Researcher: The target is a bacterial response regulatory domain-containing protein: MNVLIVDDALVIRKNLTKFFNNLGHKVLSEAKNGAEAVVLCKTINEKIDLITMDITMPEMDGIEATKLIKEILPDVNIIMITSHGQEELVSESLKVGAKNFVLKPITEEKLEHVIGTLYKEYAKEEDEELIDEA

The starting antibody Fv, numbered sequentially along each chain, is: VH: EVQLLESGGGLVQPGGSLRLSCAASGFTISDKFMAWVRQAPGKGLEWVSLLRGQRGQTYYADSVKGRFTISRDNSKNTLFLQMNRLRVEDTAVYFCVRVDTAKQLVFELWGRGTLVTVSS VL: DIQMTQSPSTLSASVGDRVTMTCRASQTITNLLAWYQQKPGKAPKLLIYQASKLQSGIPSRFSGSGSGTEFTLTISSLQPDDVATYYCQQYLLFYTFGLGTKVEIK

Modeller: All structures and binding effects here are predictions, not measurements.

Researcher: Heavy Y59 grazes target I72 and L73, heavy L105 rests against target K42 and T43, and light Y91's backbone hydrogen-bonds to that K42. Does heavy Y59F + heavy L105G + light Y91W weaken or strengthen binding?

Modeller: It weakens predicted binding. No reliable pose emerges, and no single substitution can be blamed.

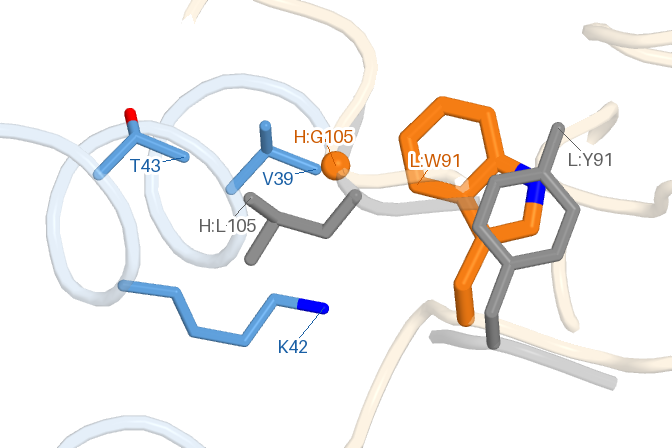
Light Y91W and heavy L105G, old side chains gray and new orange, beside target V39, K42 and T43 in blue. Throughout, dashed lines are the polar contacts of just the one model drawn; some don't hold up in repeat predictions, and the text doesn't count them.

Researcher: Heavy Q54 brushes target N45. Is heavy Q54T an upgrade?

Modeller: No, more of a predicted sidegrade, so the start remains the current lead. Threonine also just brushes N45, which may explain the tolerance. Elsewhere, heavy Y59 gains a hydrogen bond to target I72's backbone.

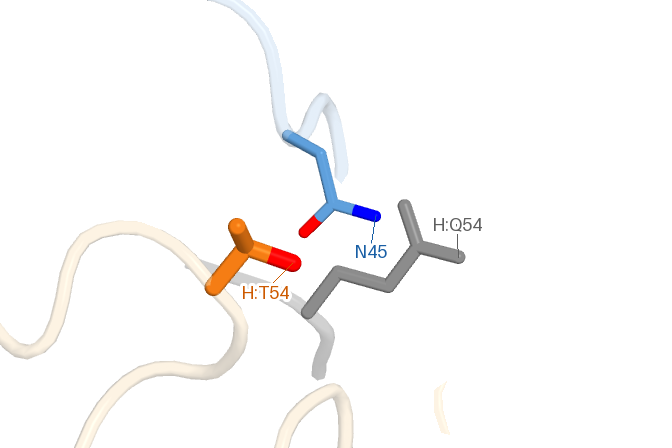
Heavy Q54T beside target N45.

Researcher: Heavy R55, in CDR-H2, lies against target N45 and E46, hydrogen-bonding to N45's backbone. Where does heavy R55K land relative to the current lead?

Modeller: Below it in the predictions, without a dependable pose. Lysine keeps the charge, so arginine's reach and branched hydrogen-bonding tip probably matter.

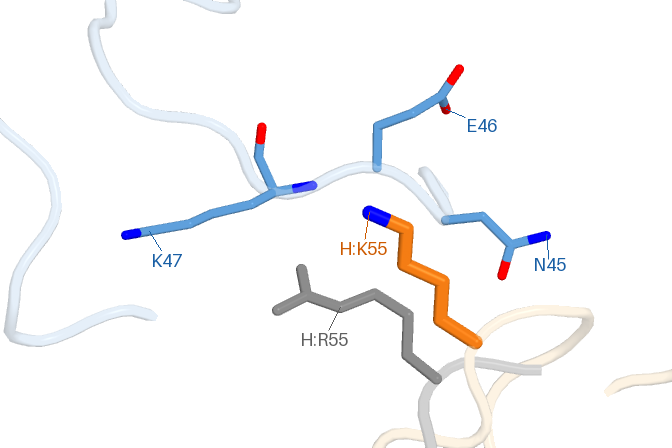
Heavy R55K beside target N45, E46 and K47.

Researcher: Does heavy R55K + light Y91F, at the positions bonding to target N45 and K42 respectively, strengthen binding?

Modeller: No, predicted binding gets much weaker, and the pose is uncertain. The drop exceeds that of heavy R55K alone, suggesting the tyrosine's hydroxyl matters, though its backbone bond cannot explain why.

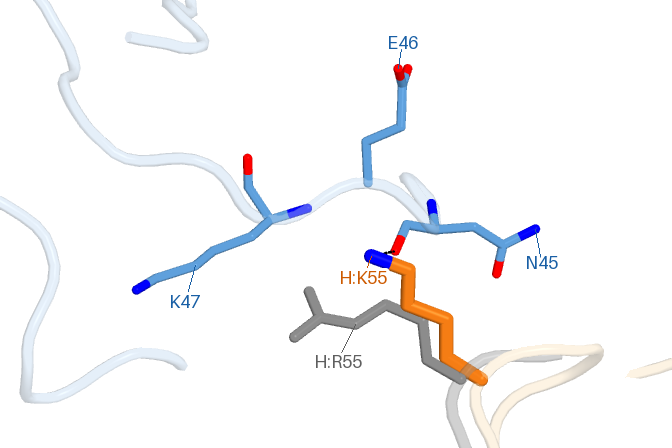
Heavy R55K with target N45, E46 and K47.

Researcher: Heavy R52 hydrogen-bonds to the target backbone at C41, K42 and I44, heavy R55 meets target N45 and E46, and light T30 touches target A35 and E59. What does heavy R52W + heavy R55D + light T30Y bring?

Modeller: Decline, and a large one in predicted binding. There is no trustworthy pose, but removing both arginines plausibly strips away hydrogen-bond donors suited to the target's backbone carbonyls.

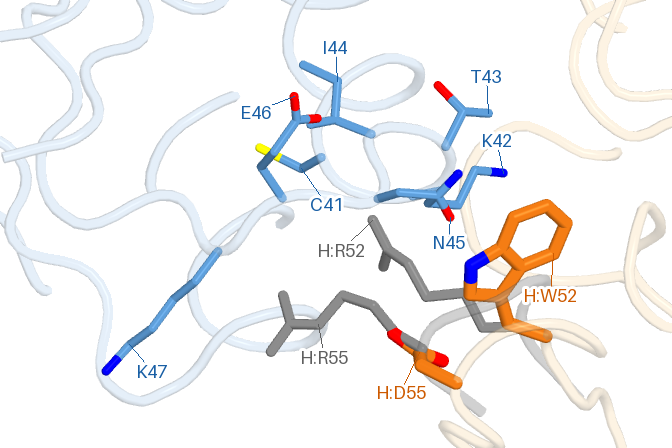
Heavy R52W and heavy R55D, laid onto the earlier design's pose, beside target C41 through K47.

Researcher: Light L93, in CDR-L3, nestles against target L68 and I72. Would light L93I be preferred over the current lead?

Modeller: Yes, it is predicted to bind better and becomes the current lead. Isoleucine keeps both partners, while heavy F33 loses contact with target T43. Branching nearer the backbone may fit this hydrophobic helix surface better, though the contacts don't show it.

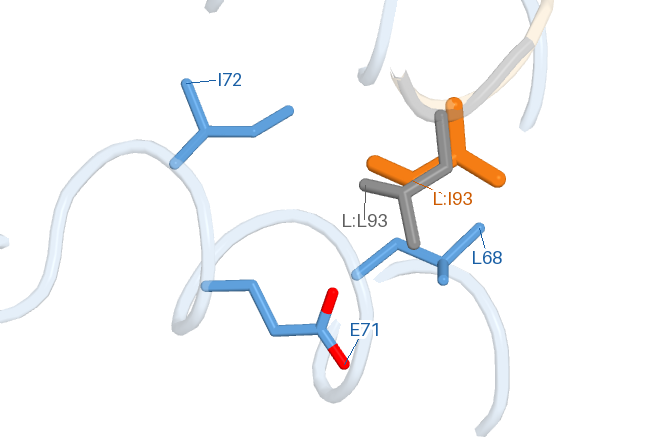
Light L93I beside target L68, E71 and I72.

Researcher: In CDR-H3, heavy Q104 leans on target V39, and heavy L105 on target K42 and T43. Does heavy Q104E + heavy L105G weaken or strengthen binding?

Modeller: It strengthens modelled binding, and both carry forward. Glutamate keeps V39 and adds a hydrogen bond from its backbone to K42, while glycine only skims T43. Heavy F33 and T101 now meet target T43, and heavy Q54's backbone bonds to target N45. Glycine may let the loop settle, and glutamate may suit the nearby lysine, but their contributions cannot be separated.

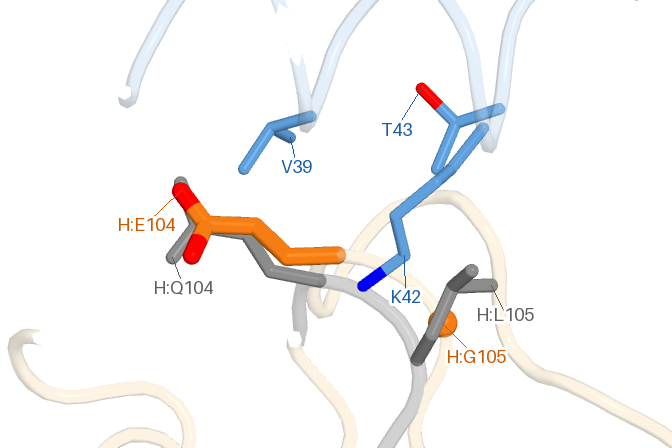
Heavy Q104E and heavy L105G beside target V39, K42 and T43.

Researcher: Heavy G105 skims target T43, light T30 now only grazes target A35, and light Y91's backbone bonds to target K42. Is heavy G105R + light T30V + light Y91F an upgrade?

Modeller: No, a large predicted downgrade, with no convincing pose. Arginine might crowd the loop or repel target K42, and light Y91F is again a suspect.

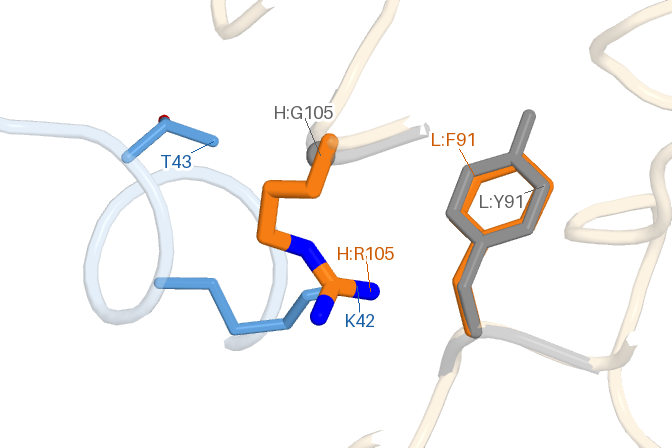
Heavy G105R and light Y91F, laid onto the earlier design's pose, beside target K42 and T43.

Researcher: Heavy R52 now bonds to the backbone of target C41 and I44. Where does heavy R52N land against the current lead?

Modeller: Below it, as computed. Asparagine makes no lasting contact, and heavy E104 loses its bond to target K42, although heavy F33 and R55 pick up target K42 and N45 respectively. Asparagine is probably too short to reach the carbonyls at this helix end.

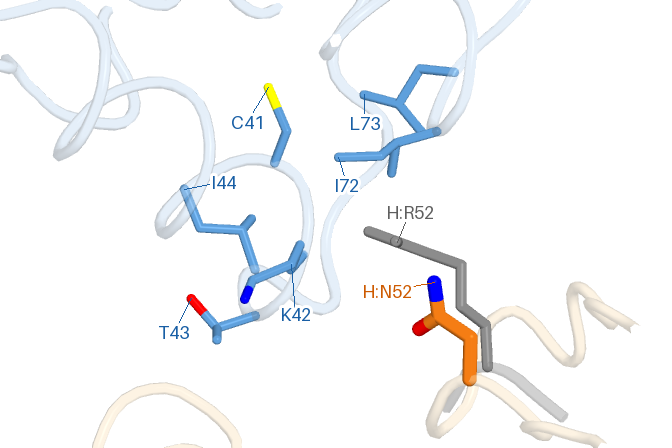
Heavy R52N beside target C41 through I44.

Researcher: With heavy R52 holding those same carbonyls and light T30 grazing target A35, does heavy R52K + light T30Y strengthen binding?

Modeller: No, computed binding gets far weaker. Lysine bonds only to target C41, and heavy E104 loses its bond to target K42. Tyrosine spreads over target A35, E59 and M60, and heavy F33 and R55 gain contacts around target N45. These gains apparently cannot replace arginine's hydrogen bonding, though neither substitution is isolated.

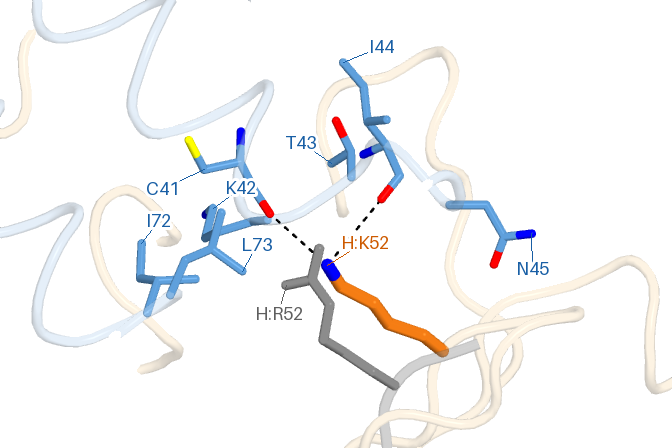
Heavy R52K beside target C41 through N45.

Researcher: Heavy R52 holds target C41 and I44, heavy E104 engages target V39 and K42, and light I93 touches target L68 and I72. What verdict describes heavy R52N + heavy E104G + light I93L?

Modeller: Decline, by prediction. Asparagine scarcely reaches target I44, and glycine only brushes target V39, K42 and T43. Leucine adds target E71, and heavy F33 gains target K42. Lost hydrogen bonds and the return to the less favored leucine may both contribute.

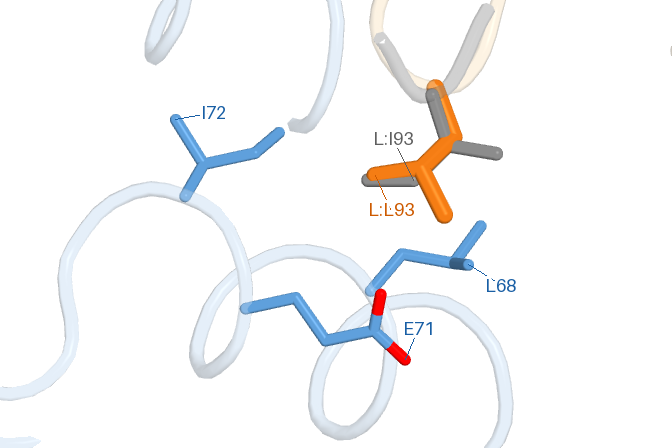
Light I93L beside target L68, E71 and I72.

Researcher: Heavy Q54's backbone bonds to target N45, heavy T101 rests on target T43, and light T30 grazes target A35. Would heavy Q54N + heavy T101N + light T30Y be preferred?

Modeller: Yes, it is expected to bind better and becomes the current lead. Heavy N54 keeps the bond and packs against target N45, as does heavy F33. Heavy N101 adds a hydrogen bond to target T43's backbone, and light Y30 covers target A35, E59 and M60, while light L92 lets go of target V38 and K42. Compact amides and a broad ring plausibly improve the fit together. Tyrosine's presence here also points toward heavy R52K as the trouble in their earlier pairing.

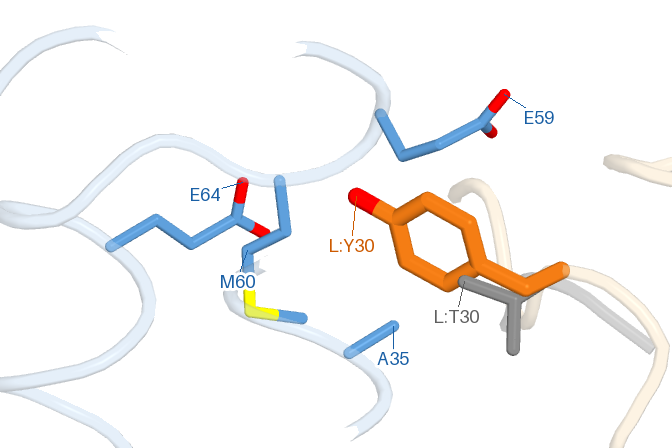
Light T30Y beside target A35, E59, M60 and E64.

Researcher: Light I93 sits against target L68 and I72. Does light I93F weaken or strengthen binding?

Modeller: It sharply weakens predicted binding. Phenylalanine keeps both partners and adds target E71, while light Y30 and L92 gain hydrogen bonds to target M60 and K42 respectively. These contacts don't explain the loss; perhaps the rigid ring fits poorly.

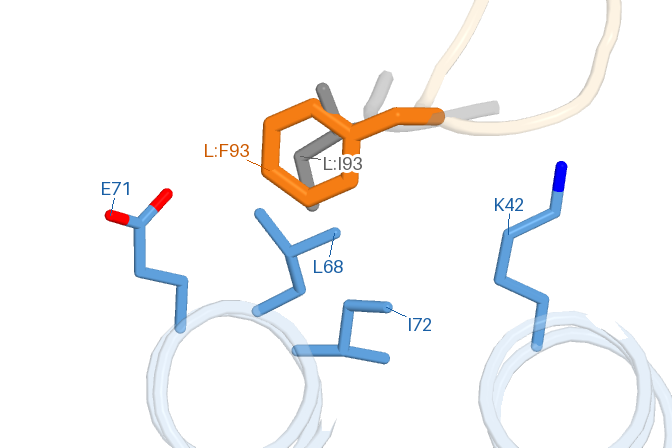
Light I93F beside target K42, L68, E71 and I72.

Researcher: Heavy F33 lies against target T43 and N45, and heavy R52 bonds to target C41 and I44. Is heavy F33I + heavy R52K an upgrade?

Modeller: No, a steep modelled downgrade. Lysine keeps both bonds, but isoleucine retains only T43. Heavy E104 loses target V39 and light I93 loses target L68, although light L92 gains target K42 and M60. The flat shape of phenylalanine, arginine or both may matter beyond hydrogen bonding.

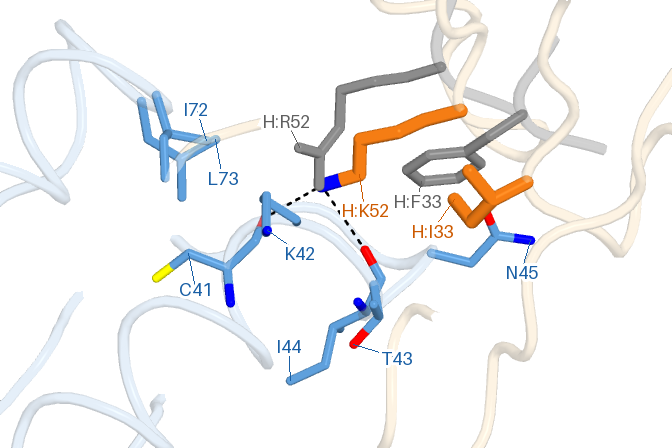
Heavy R52K and heavy F33I beside target C41 through N45.

Researcher: Which design is best overall?

Modeller: The one carrying heavy Q54N + T101N + Q104E + L105G and light T30Y + L93I. It has a confidently modelled interface and is predicted to bind far better than the start: VH: EVQLLESGGGLVQPGGSLRLSCAASGFTISDKFMAWVRQAPGKGLEWVSLLRGNRGQTYYADSVKGRFTISRDNSKNTLFLQMNRLRVEDTAVYFCVRVDNAKEGVFELWGRGTLVTVSS VL: DIQMTQSPSTLSASVGDRVTMTCRASQTIYNLLAWYQQKPGKAPKLLIYQASKLQSGIPSRFSGSGSGTEFTLTISSLQPDDVATYYCQQYLIFYTFGLGTKVEIK

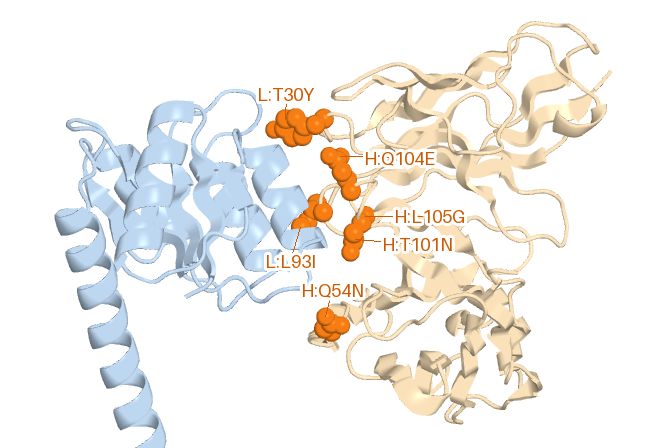
The final complex, target pale blue and binder pale orange, with side chains that differ from the start as orange spheres.

Researcher: What does this target want from a binder?

Modeller: The predictions favor hydrogen-bond donors facing the target backbone from C41 to I44, chiefly arginine at heavy 52. They also favor isoleucine at light 93 against target L68 and I72, and arginine over lysine at heavy 55, despite its final position near positively charged target K47.

With support only from combined substitutions, they favor asparagines at heavy 54 and 101, glutamate and glycine at heavy 104 and 105, phenylalanine at heavy 33, and tyrosines at light 30 and 91.

They disfavor shortening heavy R52, treating lysine as equivalent to arginine, phenylalanine at light 93 and probably light 91, and possibly arginine at heavy 105. Extra contacts alone do not ensure better predicted binding.